The target is threonylcarbamoyl-AMP synthase from Bacillota.

Target sequence: MKYRHYAPKAPVTVVRGEPEKTAEYIKDRLGKNTGIICFEEFADMFPGHAVESIGRSDDKETQARRVFDALRSFDSKDVTEIFAQCPDETGIGFATANRLKKAAGFHIIDLEI

Starting binder sequence: QEDEDFYRAIIEIFMQGTREEKPIFREFLKAEMAFFKEYARRSGGGDEEEVEEMEELFEMLYALMEKDLEQQ

A model of the two together, with the target as the first chain:
Amino acid sequence: MKYRHYAPKAPVTVVRGEPEKTAEYIKDRLGKNTGIICFEEFADMFPGHAVESIGRSDDKETQARRVFDALRSFDSKDVTEIFAQCPDETGIGFATANRLKKAAGFHIIDLEI
Amino acid sequence: QEDEDFYRAIIEIFMQGTREEKPIFREFLKAEMAFFKEYARRSGGGDEEEVEEMEELFEMLYALMEKDLEQQ
């Protein structure tokens, strides 16, 4: 394998789309032990689940700063899967989104199609 | 090669960024390098030469960003 799967042990899925739609998609697909990486304004939508906020959906600087620790946090958690909301992919968001996509092994659900 | 396309895109976006935006990319790349090193040790990457090459690439990109910021 030319590239490495630098990721939490649990499989990660990245969900691309409008923040409200991606949050609802994730909520509709919660399993018993699903972890979530989400924007701050949606953090209360997943009671009973492990949630890591990466900041507000319009705060790309905070997202870029938090994405690494959000991924690290799941190393010690008993989750069977992780869903992550995808940042807006312009500017620094391109880099943040790429880090999440690498963590997911490019397993991406694209709601904008 | 996929890594090369990503880093080319990052440099292009960095160069077009405002004075306020550029330090965020530098900070991100530093964190990305730390993340890569931490997880490379866990994954059993196999080829130490490839790991070293990636580290050298990260250091070169970081140095380019530092130099550009010093001239701004």

All structures and binding outcomes described here are predicted by computation, and none has been measured.

The variant F6W+E38H ranks about level with the starting design, which remains the template, the best design so far. In the binder's first helix, W6 keeps the phenylalanine's contacts with target F94, A95 and N98 and adds a hydrogen bond to N98. In the second helix, H38 trades a salt bridge with target R72 for packing against it and a hydrogen bond to target D75. Gains and losses may cancel.

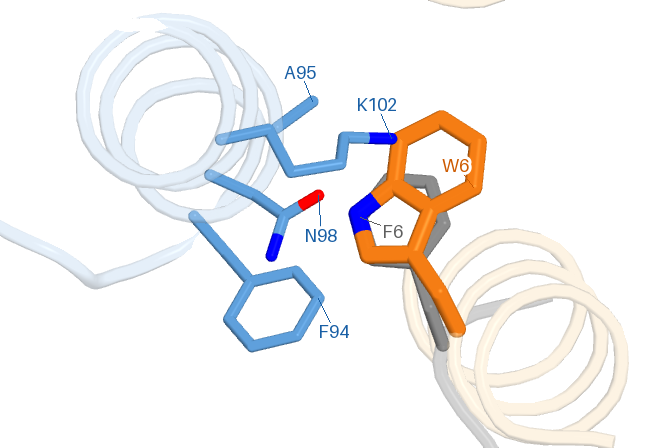
F6W near target F94, A95 and N98, with the old side chain gray, the new one orange and target residues blue. Throughout, dashed lines are the polar contacts of just the one model drawn; the text follows the consensus of the predictions, so the two can differ.

F6Y alone ranks better and becomes the template. The tyrosine still lies against target F94 and N98 but no longer meets A95. Its hydroxyl may suit the polar surroundings of N98, although no new hydrogen bond appears to account for the gain.

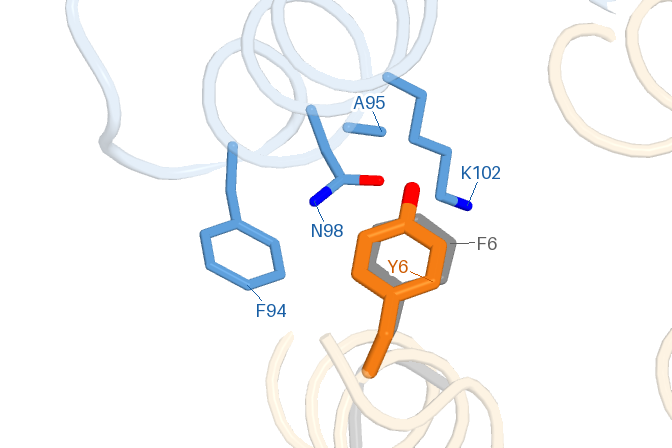
F6Y with target F94, A95, N98 and K102.

With F35Q, the design comes out far behind in the prediction. Binder F35, in the second helix, sits among target Y6, F68, L71 and R72, and with glutamine the binder cannot be placed reliably. A flexible, polar amide is probably a poor substitute for a ring in this largely hydrophobic site.

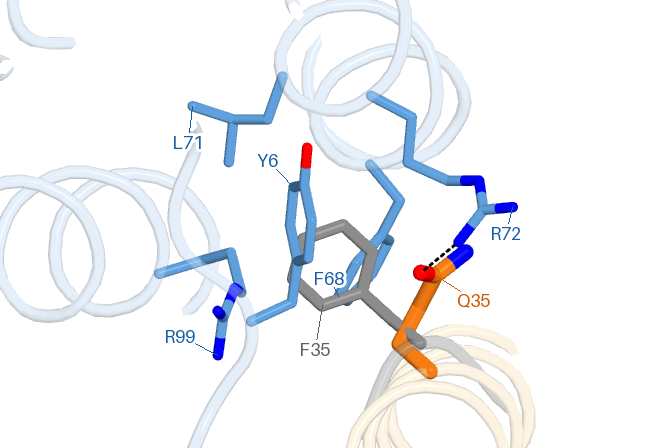
F35Q among target Y6, F68, L71 and R72.

R42K, farther along that helix, leaves the ranking essentially unchanged and is not kept. Lysine preserves the salt bridge to target D75, suggesting that either positive side chain serves. Elsewhere, binder D3 gains contact with target Y3, while binder E27 loses its salt bridge to target R65.

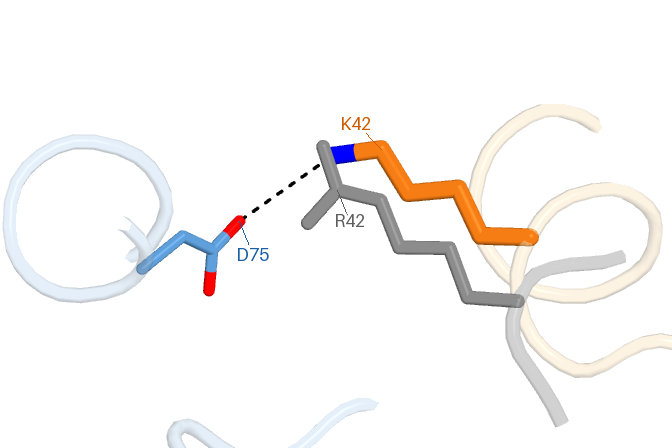
R42K beside target D75.

E32Q+F35M ranks far lower, and no dependable binding arrangement emerges. In the template, E32 of the second helix touches target F68 and forms salt bridges with R99 and K102. The variant removes both that charge and the ring at binder position 35, so the loss cannot be assigned to either alone.

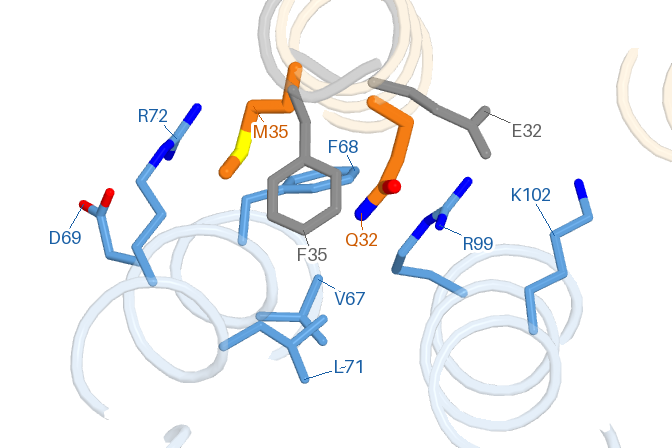
E32Q+F35M laid onto the template's pose, near target F68, L71, R72, R99 and K102.

A40K makes no appreciable difference to the ranking. The alanine, in the binder's second helix, has no consistent contact with the target, whereas the longer lysine reaches target Y6. That added contact seems to be worth little, and the alanine stays.

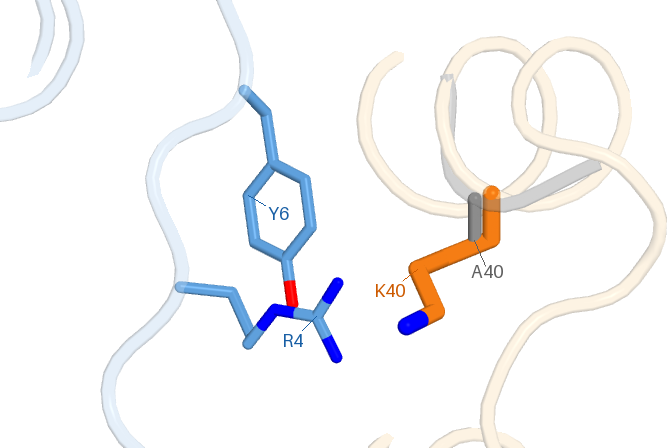
A40K near target R4 and Y6.

The variant I10F+F28M is expected to be a weaker binder. In the first helix, F10 keeps the isoleucine's contact with target A95 but loses F94. In the second, M28 meets the same target residues as the phenylalanine: A64, F68, I92, A95 and T96. Binder I24 also gains target R65, while binder F25 loses target G91. Either replacement could fit this hydrophobic surface less snugly.

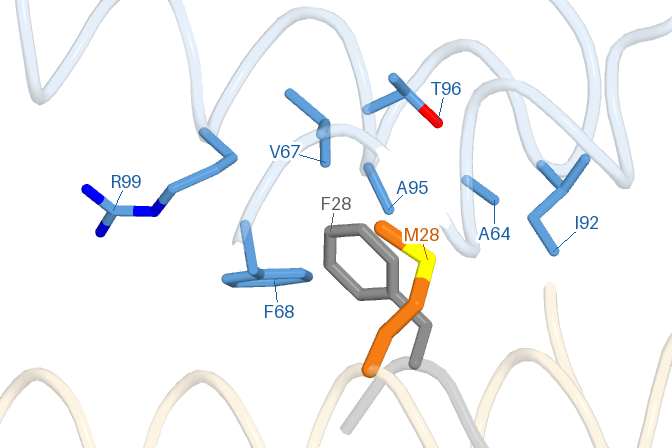
F28M among target A64, F68, I92, A95 and T96.

I24T ranks much worse, leaving the binder's position on the target uncertain. The isoleucine, early in the second helix, rests against target E61 and I92. Threonine is shorter and more polar, so it probably covers the nonpolar side chain of I92 poorly.

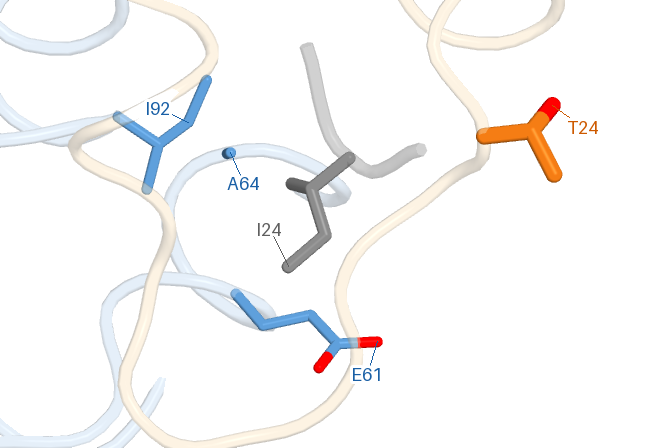
I24T laid onto the template's pose, with target E61, A64 and I92.

A40Q comes out even with the template and is set aside. Unlike alanine, glutamine touches target Y6 and hydrogen-bonds to it. As with lysine, reaching that residue from here brings no clear benefit.

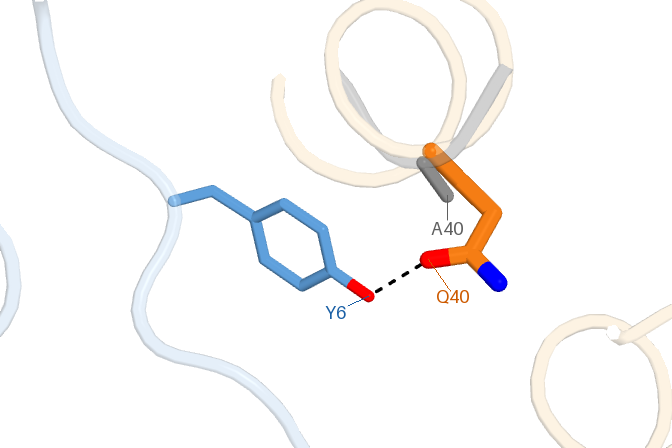
A40Q beside target Y6.

Y6F+E38R falls far behind in the prediction. The first replacement restores the starting phenylalanine and its contact with target A95, undoing the earlier gain. The second turns a salt bridge with target R72 into a close approach of positive charges, and repulsion plausibly deepens the loss. The salt bridge from binder E27 to target R65 also disappears.

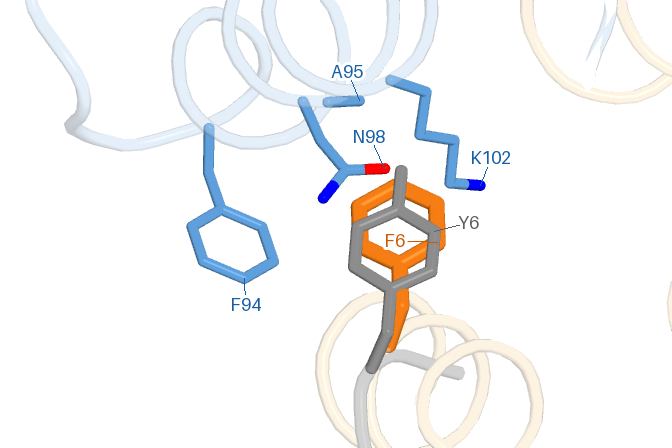
Y6F with target F94, A95, N98 and K102.

E50Q, in the binder's third helix, ranks much the same and is not adopted. The glutamate only grazes target M1, and glutamine has no lasting contact, so the charge appears to matter little in this template.

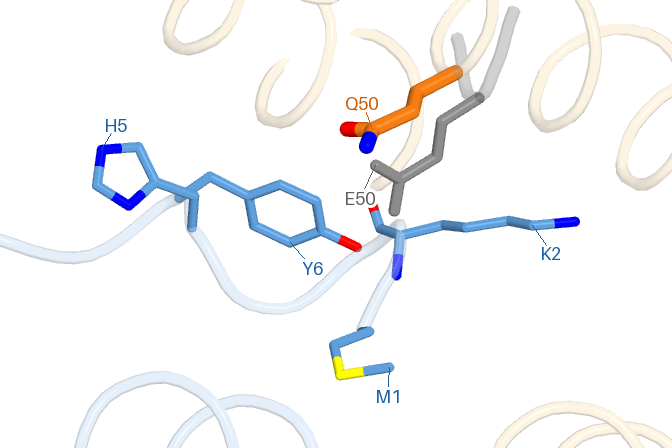
E50Q near target M1, K2, H5 and Y6.

I24L is expected to be a stronger binder and is carried forward alongside F6Y. Leucine retains the contacts with target E61 and I92, and binder F28 now also reaches target V67. Unlike threonine, leucine preserves the nonpolar bulk, and its different branching may let the helix settle more closely.

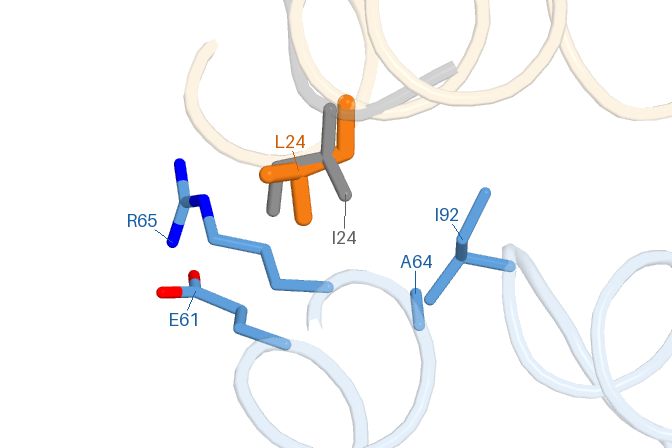
I24L with target E61, A64, R65 and I92.

The second-helix pair E27Y+A31G ranks lower. Y27 lies against target R65 but cannot form the glutamate's salt bridge, and G31 scarcely reaches target F68, which the alanine's methyl group touched. Glycine also tends to destabilize helices. Either replacement, or both, may be responsible.

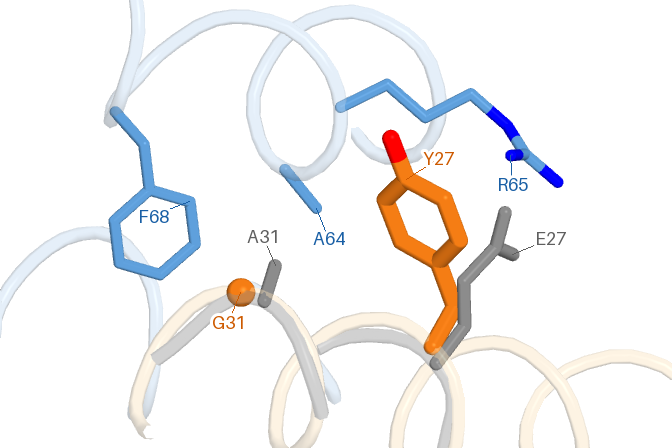
E27Y+A31G near target A64, R65 and F68.

F35Y+F36H comes out ahead in the prediction, and both replacements join the template. Y35 keeps the ring's contacts with target Y6, F68, L71 and R72 and extends to R99. H36 still touches target Y6 and adds a hydrogen bond to the backbone of target R4. Elsewhere, binder D3 meets target K2 and hydrogen-bonds to the Y3 backbone, binder E21 meets target G91, and binder E32 loses its salt bridge to target R99. Rings bearing polar groups may suit this mixed surface, but neither replacement is tested alone.

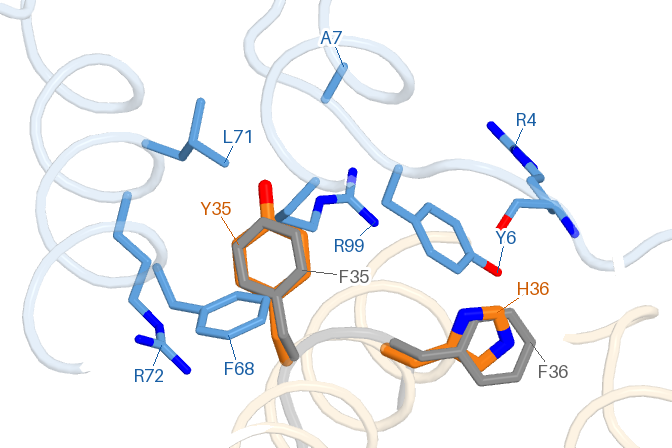
F35Y+F36H with target R4, Y6, F68, L71, R72 and R99.

E38D ranks worse, although aspartate keeps the salt bridge to target R72. Binder E32 regains its bridge to target R99, but binder D3, E21 and A40 lose contact with target K2, G91 and Y6, respectively. The shorter side chain may shift the binder as it reaches R72, or it may suit the helix less well.

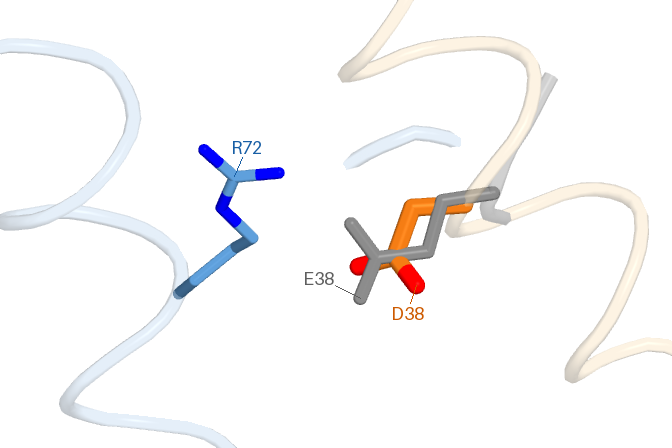
E38D beside target R72.

For A31L, the ranking hardly moves, and alanine is retained. Leucine maintains the contact with target F68 and adds one with R65. The site apparently has room for a larger side chain without rewarding it.

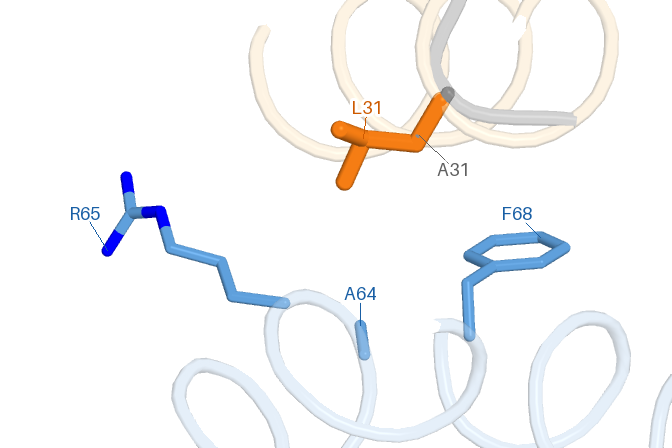
A31L with target A64, R65 and F68.

E32L is expected to be a much weaker binder, and its placement on the target is unresolved. The glutamate touches target F68 and pairs with K102. Leucine could supply nonpolar contact but no charge, which suggests that an acid is important beside target K102 and R99.

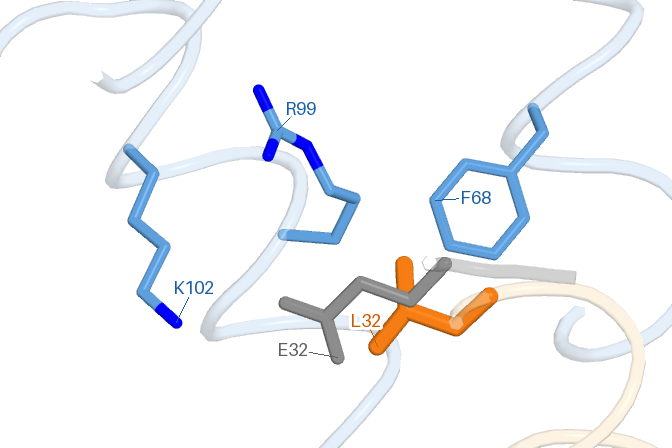
E32L laid onto the template's pose, near target F68, R99 and K102.

The best design overall carries F6Y+I24L+F35Y+F36H. It ranks far higher than the starting design, and its interface is predicted with confidence.

Final binder sequence: QEDEDYYRAIIEIFMQGTREEKPLFREFLKAEMAYHKEYARRSGGGDEEEVEEMEELFEMLYALMEKDLEQQ

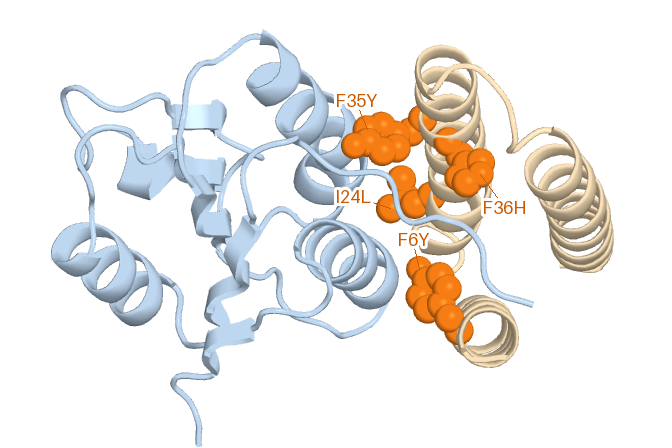
The final complex, with the target pale blue, the binder pale orange and side chains that differ from the start as orange spheres.

For this target, the predictions favor a hydrophobic face bordered by matched charges, carried mostly by the binder's second helix. Position 24 does best with leucine against target I92, and position 35 with an aromatic ring against target Y6, F68, L71 and R72. The preferred combination is tyrosine at 35 with histidine at 36, which reaches the target backbone. In the first helix, tyrosine is favored at position 6, against target F94 and N98. Binder I10 and F28 are best retained, though they are only tested together.

Among the binder's charged residues, the predictions favor glutamate at 32 for target K102 and at 38 for target R72. Glutamate at 27, facing target R65, has less direct support. Arginine and lysine serve equally at 42, opposite target D75, and extra contacts from positions 31 and 40 bring no clear gain. The replacements to avoid are small or flexible polar side chains at 24 and 35, loss of the acid at 32, and a shorter acid or, probably, a positive charge at 38.